Side-chain replacements in a minibinder against flavodoxin

The target was flavodoxin from Eubacteriales.

Target sequence: MGISAFTGTLKEGNTALKTIVLYYSLSGNTKAEAERIAKEENAELCEIQETKKRSRFSAFVPGCLQARQRQTPAIKPLGHPLSNFDRIIIGCPIWAGFPAPAWNAVLQLLPEGKDVSLFFCSASGKTTQSQQGTKDLIAQKGCTLSGYRDIKTGTDKTHG

Starting binder sequence: SEVAEALLKVVAEMQKIIKEHGFDPDKDDVFPDTESFDNEDEDGSDLGLYRFLYDRSLEALELNREKFLARGADLSELDALFEDAKRLIERAAQ

The two are predicted to dock like this:
């Protein structure tokens, strides 16, 4: 736990840095992390919402297949012009080693030249299969990746 | 792929049973409450993914079989779809 390197001191005269946390969460584990991070960063908090709601079972097979293929689902408008923020933090759960499909939709909306940090919630706490590809996609959008965190969350609830 | 299509048919039939027999997918969630779907297959192969999806879907059916039968569900088509998916995964493994 500790203060992230991207939370630096506010040094500008009349302008404070603006930060937004964007998250997708199916069952709440990622939402909890997003809320904690938004509080720590004094950031706006914005849920990424797909236009078609997923249930856990009906999402499992198609959702993992879509994530593996980096498919882009339709999402509702974010309600926040991303160009207005200096820092954009994006989080979602990991499905079959890849970010949940909603992450791909937000990627399409990223403006050039932004500071981007990522957090991914998974049972393993690892994104080995997808990590480099994900970093490459951020760079291809013309953004600077200033943080990448794998967070171990969401153990099997049938045991808990 | 042929395996992916077979797995999607399994899911569709299970959802049909849930809807037709008065289960509430939000309250009677027949799938374990998890939002990350990690698999243990580190090589990232499609076959590993298909086995993972098959195994977890079958587990969900078996945990809920008695509930489905108690509501009068006919599981014969669902069982056949699971068998078809199993055969396709086994063929792909050769």
């Amino acid at each position: 736990m500790g203060i992230s390197a991207f939370t630096g001191t506010l040094k500008e005269g009349n302008t404070a840095l603006k930060t937004i946390v964007l998250y997708y969460s199916l069952s709440g584990n990622t939402k909890a992390e997003a809320e904690r991070i938004a509080k720590e960063e004094n950031a706006e908090l914005c849920e990424i919402q797909e236009t078609k709601k997923r249930s856990r079972f009906s999402a499992f097979v198609p959702g993992c297949l879509q994530a593996r293929q980096r498919q882009t689902p339709a999402i509702k408008p974010l309600g926040h012009p991303l160009s207005n923020f200096d820092r954009i933090i994006i989080g979602c759960p990991i499905w079959a080693g890849f970010p949940a499909p909603a992450w791909n939709a937000v990627l399409q909306l990223l403006p050039e030249g932004k500071d981007v940090s990522l957090f991914f919630c998974s049972a393993s706490g690892k994104t080995t299969q997808s990590q480099q590809g994900t970093k490459d996609l951020i760079a291809q959008k013309g953004c600077t990746l200033s943080g990448y965190r794998d967070i171990k969350t969401g153990t099997d609830k049938t045991h808990g | 792929s042929e395996v992916a299509e077979a797995l999607l048919k399994v899911v569709a039939e299970m959802q049909k049973i849930i809807k037709e027999h008065g289960f509430d997918p939000d309250k009677d969630d027949v799938f374990p409450d998890t939002e990350s779907f990690d698999n243990e297959d580190e090589d990232g192969s499609d076959l590993g993914l298909y086995r993972f999806l098959y195994d977890r879907s079958l587990e969900a059916l078996e945990l809920n079989r008695e509930k489905f039968l108690a509501r009068g569900a006919d599981l014969s088509e669902l069982d056949a779809l699971f068998e078809d998916a199993k055969r396709l995964i086994e063929r792909a493994a050769q």

All structures and effects described here were predicted by computation, and none was measured in an experiment.

The first variant made the replacements D29L and D33Y in the binder's loop, where both aspartates had formed salt bridges with target R56. It was predicted to strengthen binding and became the working design. L29 lay against target F57 and Y33 against target D156 and K157, while binder D26 took over the pairing with R56. The loop probably gained nonpolar contact while still compensating that charge.

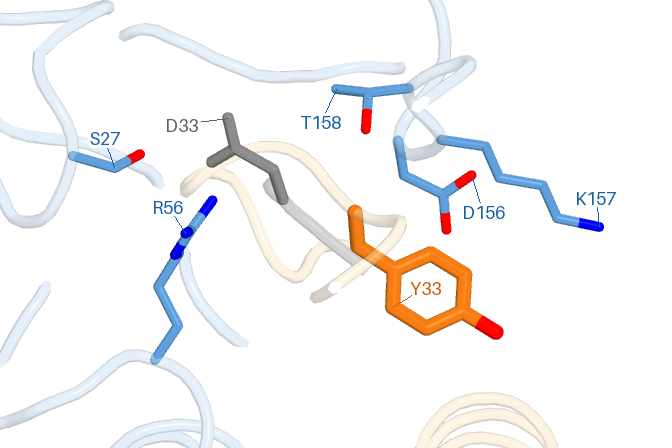
Binder D33Y, with the old side chain in gray, the new one in orange, and target S27, R56, D156, K157 and T158 in blue. Dashes in these pictures mark polar contacts in a single prediction; some don't hold up in repeat predictions, and the text doesn't count them.

Next came L8V in the first helix and F31L in the loop. L8 had touched target V61, P62 and L65, and F31 had touched target R56, F57 and F60. The result was a predicted gain, and both were carried forward. V8 only grazed the target and L31 lost F60, while binder V11 gained contact with target F57. These contacts did not readily explain the gain.

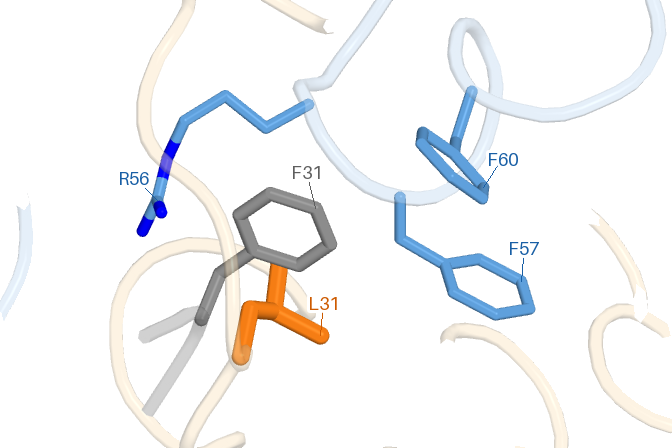
Binder F31L beside target R56, F57 and F60.

Y33A was paired with D46V in the second helix. Y33 had rested on target R56 and F60, with a backbone hydrogen bond to R56, while D46 had only brushed target R68. A large predicted loss followed, and the working design stayed. The binder shifted, A33 made only faint contacts and V46 made no lasting one. Losing the ring may have unseated the loop, although the lost charge could also have mattered.

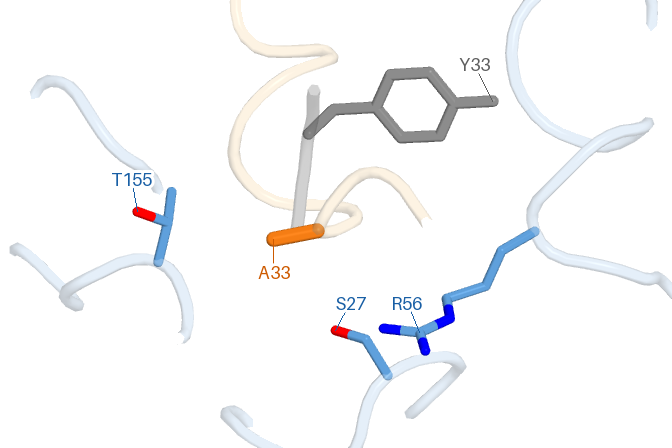
Binder Y33A near target S27, R56 and T155, with the old binder overlaid on the new pose.

Another variant combined V8L, V11S and R56G in the binder's helices. V8 had grazed target V61 and L65, V11 had touched target F57 and V61, and the binder's own R56 had leaned on target F60. Predicted binding was about the same, so the variant was set aside. L8 regained its earlier contacts, but S11 reached only V61 and G56 hardly met F60. Gains and losses may have cancelled.

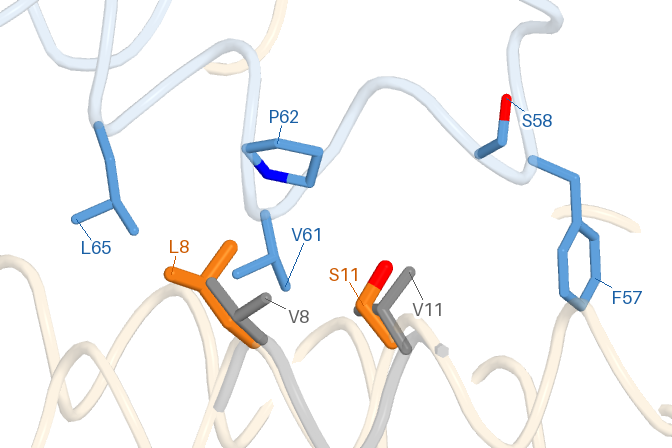
Binder V11S and V8L facing target F57, S58, V61, P62 and L65.

V11S and R56G were then combined with L31F, at a leucine that had touched target R56 and F57. This set was predicted to strengthen binding and became the working design. F31 again reached target F60, and binder P25 and L29 met target F57. Comparison with the previous variant suggested a preference for phenylalanine at 31, valine at 8, or both. The ring plausibly suited the target's aromatic patch, though it was never tested alone.

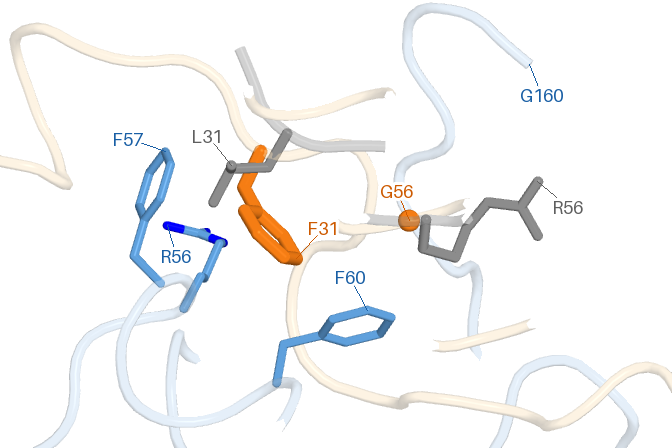
Binder L31F and R56G with target R56, F57 and F60.

In the variant Q15E, T34D and E90K, Q15 had touched target S58, T34 had hydrogen-bonded to target S27, R56 and N29, and E90 in the third helix had lacked a steady partner. Predicted binding hardly changed, and none was kept. D34 added a salt bridge with target R56, and E15 bonded to the backbone of S58. The cost of taking these charges out of water may have offset the new bonds.

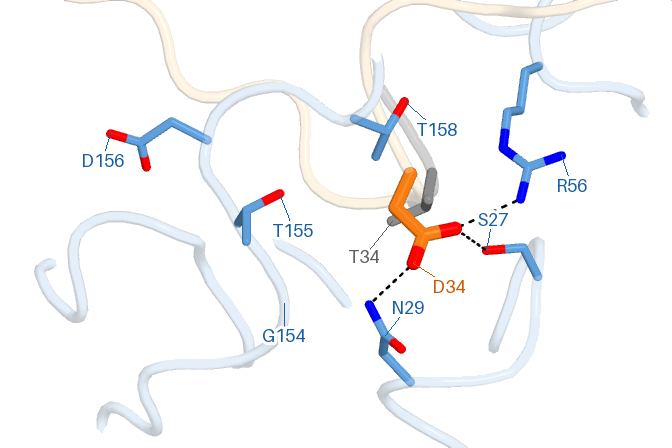
Binder T34D among target S27, N29, R56 and D156.

The loop next received T34K, F37V and S45Y. T34 had held the bonds just described, and S45 had skimmed target R68. F37 had sat among target L26, A59, F60, C64 and W95, its backbone bonded to those of I94 and A96. The variant was predicted to weaken binding and was dropped. V37 retained only F60 and C64, K34 lost the bond to N29, and Y45 found no stable contact. An underfilled hydrophobic pocket was one likely cause.

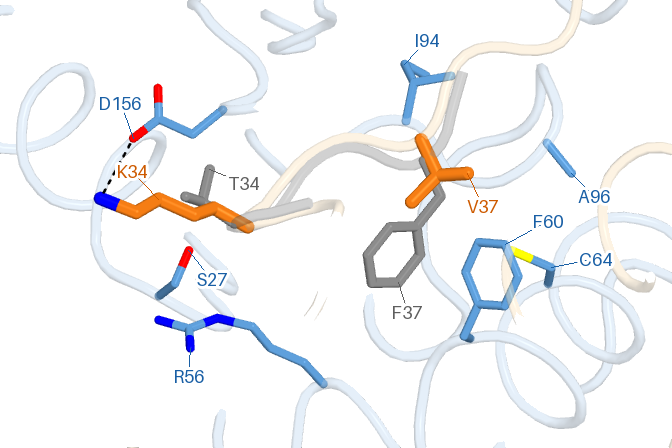
Binder F37V and T34K with target S27, F60, C64, I94, A96 and D156.

S36I and D41H altered the same loop. S36 had touched target S122 and bonded to the backbone of C121, while D41 had scarcely reached target Q129. The prediction was essentially unchanged, as was the working design. I36 spread over target P93, C121, S122, A123, T153 and T155, and H41 had no steady partner. Added packing perhaps just repaid the lost hydrogen bond.

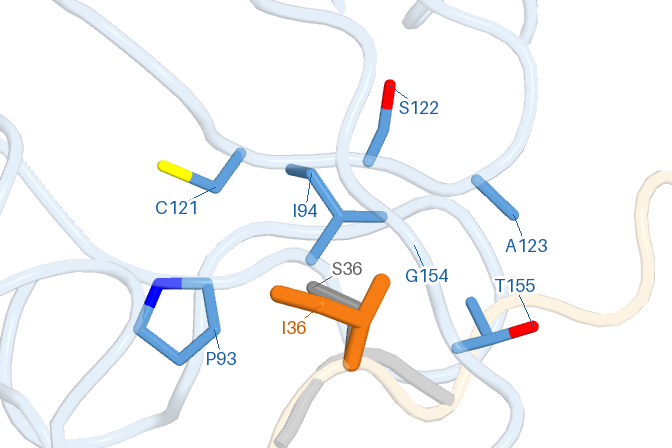
Binder S36I beside target P93, C121, S122, A123 and T155.

F37V was also tried with L53F, changing the pocket residue and a second-helix leucine that had touched target F60, V61, C64 and L65. This gave a predicted loss and was not retained. F53 kept the leucine's partners, and V37 kept its backbone bonds but lost target L26, A59 and W95. Backbone pairing apparently could not stand in for the ring, although F53 may have contributed to the loss.

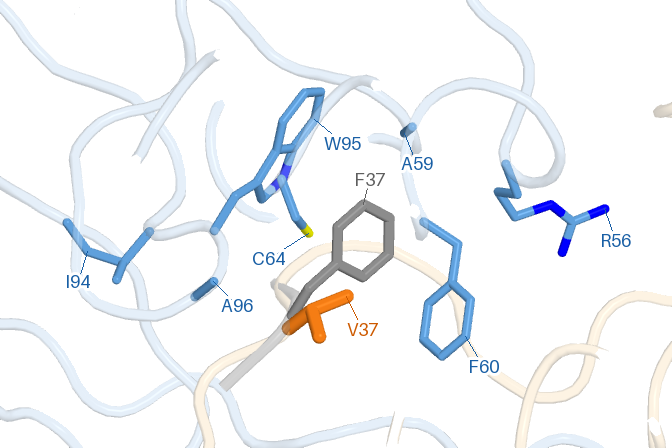
Binder F37V with target A59, F60, C64, I94, W95 and A96.

Q15Y, L29V and F37I replaced residues that had contacted target S58, F57 and the pocket, respectively. Binding was predicted to weaken, so the working design stood. Y15 lay on F57, V29 lost its contact, and I37 reached target F60, C64 and W95 but missed L26 and A59. Every variant with a smaller residue at 37 had fared worse, suggesting a need for aromatic bulk, though each carried other replacements.

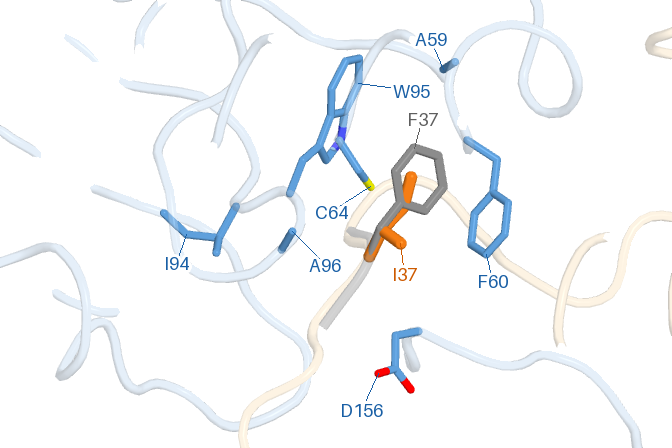
Binder F37I with target A59, F60, C64, I94, W95 and A96.

V8I and Y50F changed helical residues that had both lightly touched target L65, with V8 also grazing V61. There was no clear predicted change, and neither was kept. I8 settled more firmly against L65, while F50 remained marginal. These peripheral sites seemed to tolerate conservative replacements.

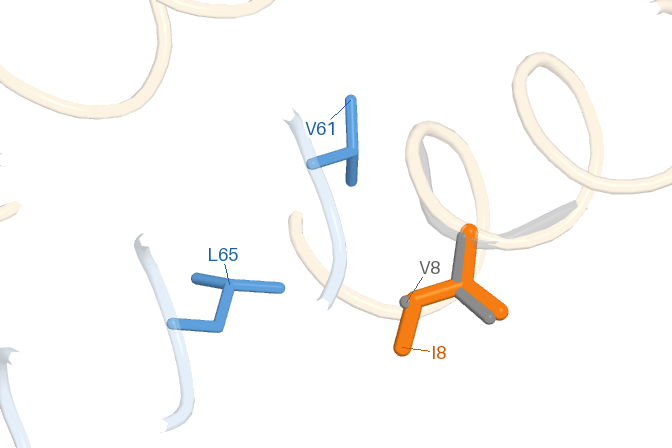
Binder V8I opposite target V61 and L65.

A4E, P32L and E59K came together. A4 had touched target L65, P32 had made a backbone hydrogen bond with target K157, and E59 had touched target H159. Predicted binding stayed level, and the set was left behind. E4 still met L65, L32 exchanged the bond for contact with target T158 and H159, and K59 drew away from H159. The contacts given up were probably minor or replaceable.

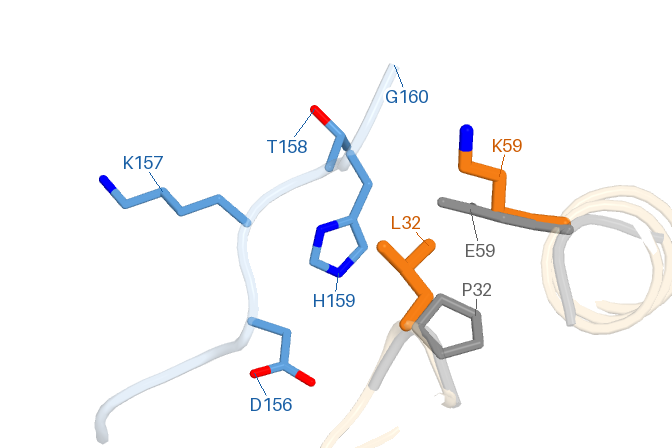
Binder P32L and E59K along target D156 through G160.

Another variant carried S11Y, E35F and D38T. S11 had touched target V61. E35 had hydrogen-bonded to target S25, T30 and the backbone from L26 through T30, and D38 to target S124 and the backbone of A123 and S124. The predicted loss was large, and the variant was discarded. The binder moved, F35 lay against target F60, and T38 made only slight contact, although Y11 gained partners. Flavodoxins normally hold their cofactor's phosphate in a loop like the one around E35. A carboxylate likely suited its backbone NH groups in a way that a ring could not.

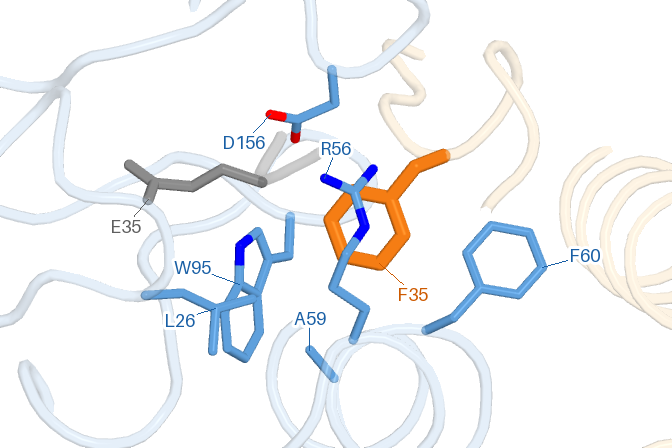
Binder E35F with target L26, R56, F60 and W95, the old binder overlaid on the new pose.

A4K and L29M replaced residues lying against target L65 and F57, respectively. The effect on predicted binding was negligible, and the working design remained. Both new side chains kept those partners, and binder E42 formed a salt bridge with target R68. Methionine and the nonpolar stem of lysine presumably supplied similar packing.

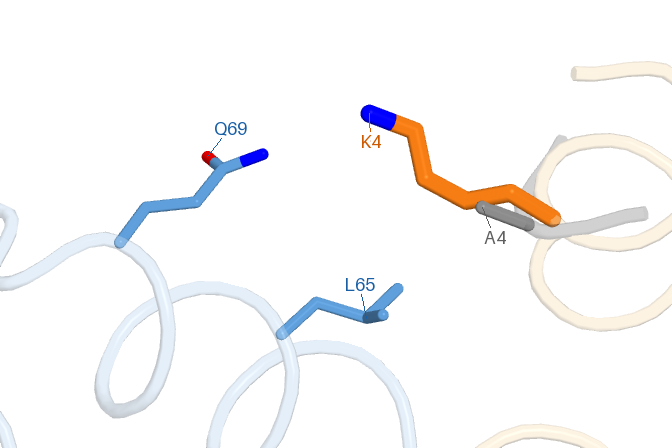
Binder A4K near target L65 and Q69.

E35R, D38Q and N64I changed the two hydrogen-bonding loop acids and a second-helix residue that had brushed target F57. They were predicted to weaken binding greatly and were not adopted. R35 lost the glutamate's network and only grazed target T155. Q38 kept a bond to target S124 but lost those to the backbone, and I64 had no steady contact. Both variants lacking these acids had suffered badly, which pointed to a need for negative charge without separating the roles of E35 and D38.

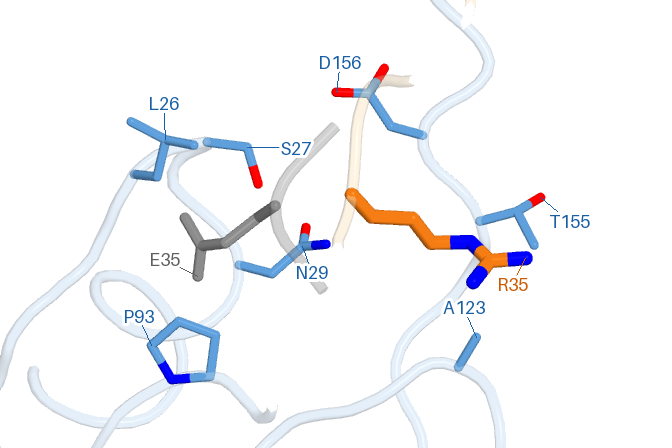
Binder E35R with target L26, S27, N29, P93 and T155.

V30I and Y33H changed a loop valine that had skimmed target F57 and T158 and the tyrosine resting on target F60 and K157. Predicted binding held steady, and neither was carried forward. I30 stayed peripheral, while H33 kept F60 and made a backbone bond to target R56. Set beside the alanine variant, this suggested that a ring at 33 was useful but need not be tyrosine.

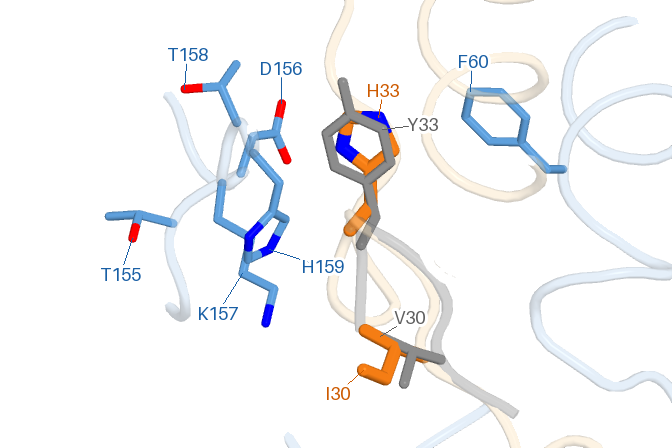
Binder Y33H and V30I near target F60, D156, K157 and T158.

T34D was paired with L63K in the second helix. T34 had bonded to target S27, N29 and R56, and L63 had touched target H159. The variant brought neither a predicted gain nor a loss and was not kept. D34 again formed a salt bridge with target R56, while K63 only brushed target K157. As before, the added ion pair seemed to offer little net benefit.

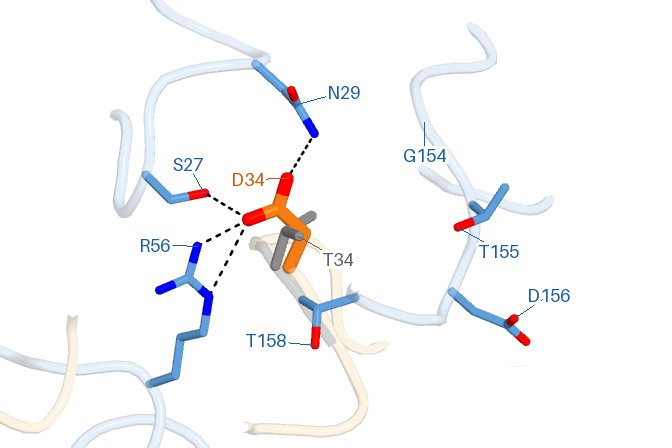
Binder T34D beside target S27, N29, R56 and T155.

The best design overall was the fifth variant, predicted to bind far more strongly than the start. It carried L8V, V11S, D29L, D33Y and R56G, with F31 restored.

Final binder sequence: SEVAEALVKVSAEMQKIIKEHGFDPDKDLVFPYTESFDNEDEDGSDLGLYRFLYDGSLEALELNREKFLARGADLSELDALFEDAKRLIERAAQ

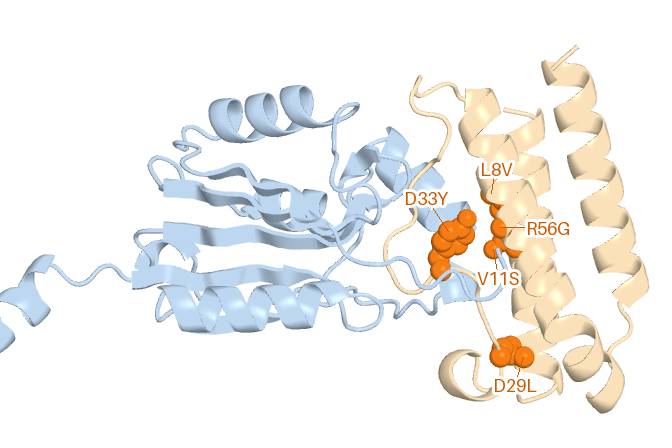
The final complex, with the target in pale blue, the binder in pale orange, and side chains that differ from the start as orange spheres.

The predictions favored a binder whose loop carried the core of the interface: glutamate at 35 to accept hydrogen bonds from target S25 through T30, aspartate at 38 for target A123 and S124, and phenylalanine at 37 to fill the pocket by target F60, C64 and W95. Around these, they favored nonpolar cover for the target helix from F57 to L65, supplied by leucine or methionine at binder position 29, rings at 31 and 33, and binder F52 and L53. Since replacements came in groups, these individual preferences remained inferences.

Binder positions 4, 32, 36 and 50 tolerated the alternatives tried, and extra salt bridges brought no predicted gain. The changes to avoid were those in the losing variants, chiefly removing the acids at 35 and 38, shrinking F37 to a branched aliphatic residue, and stripping the ring from 33 together with the charge at 46.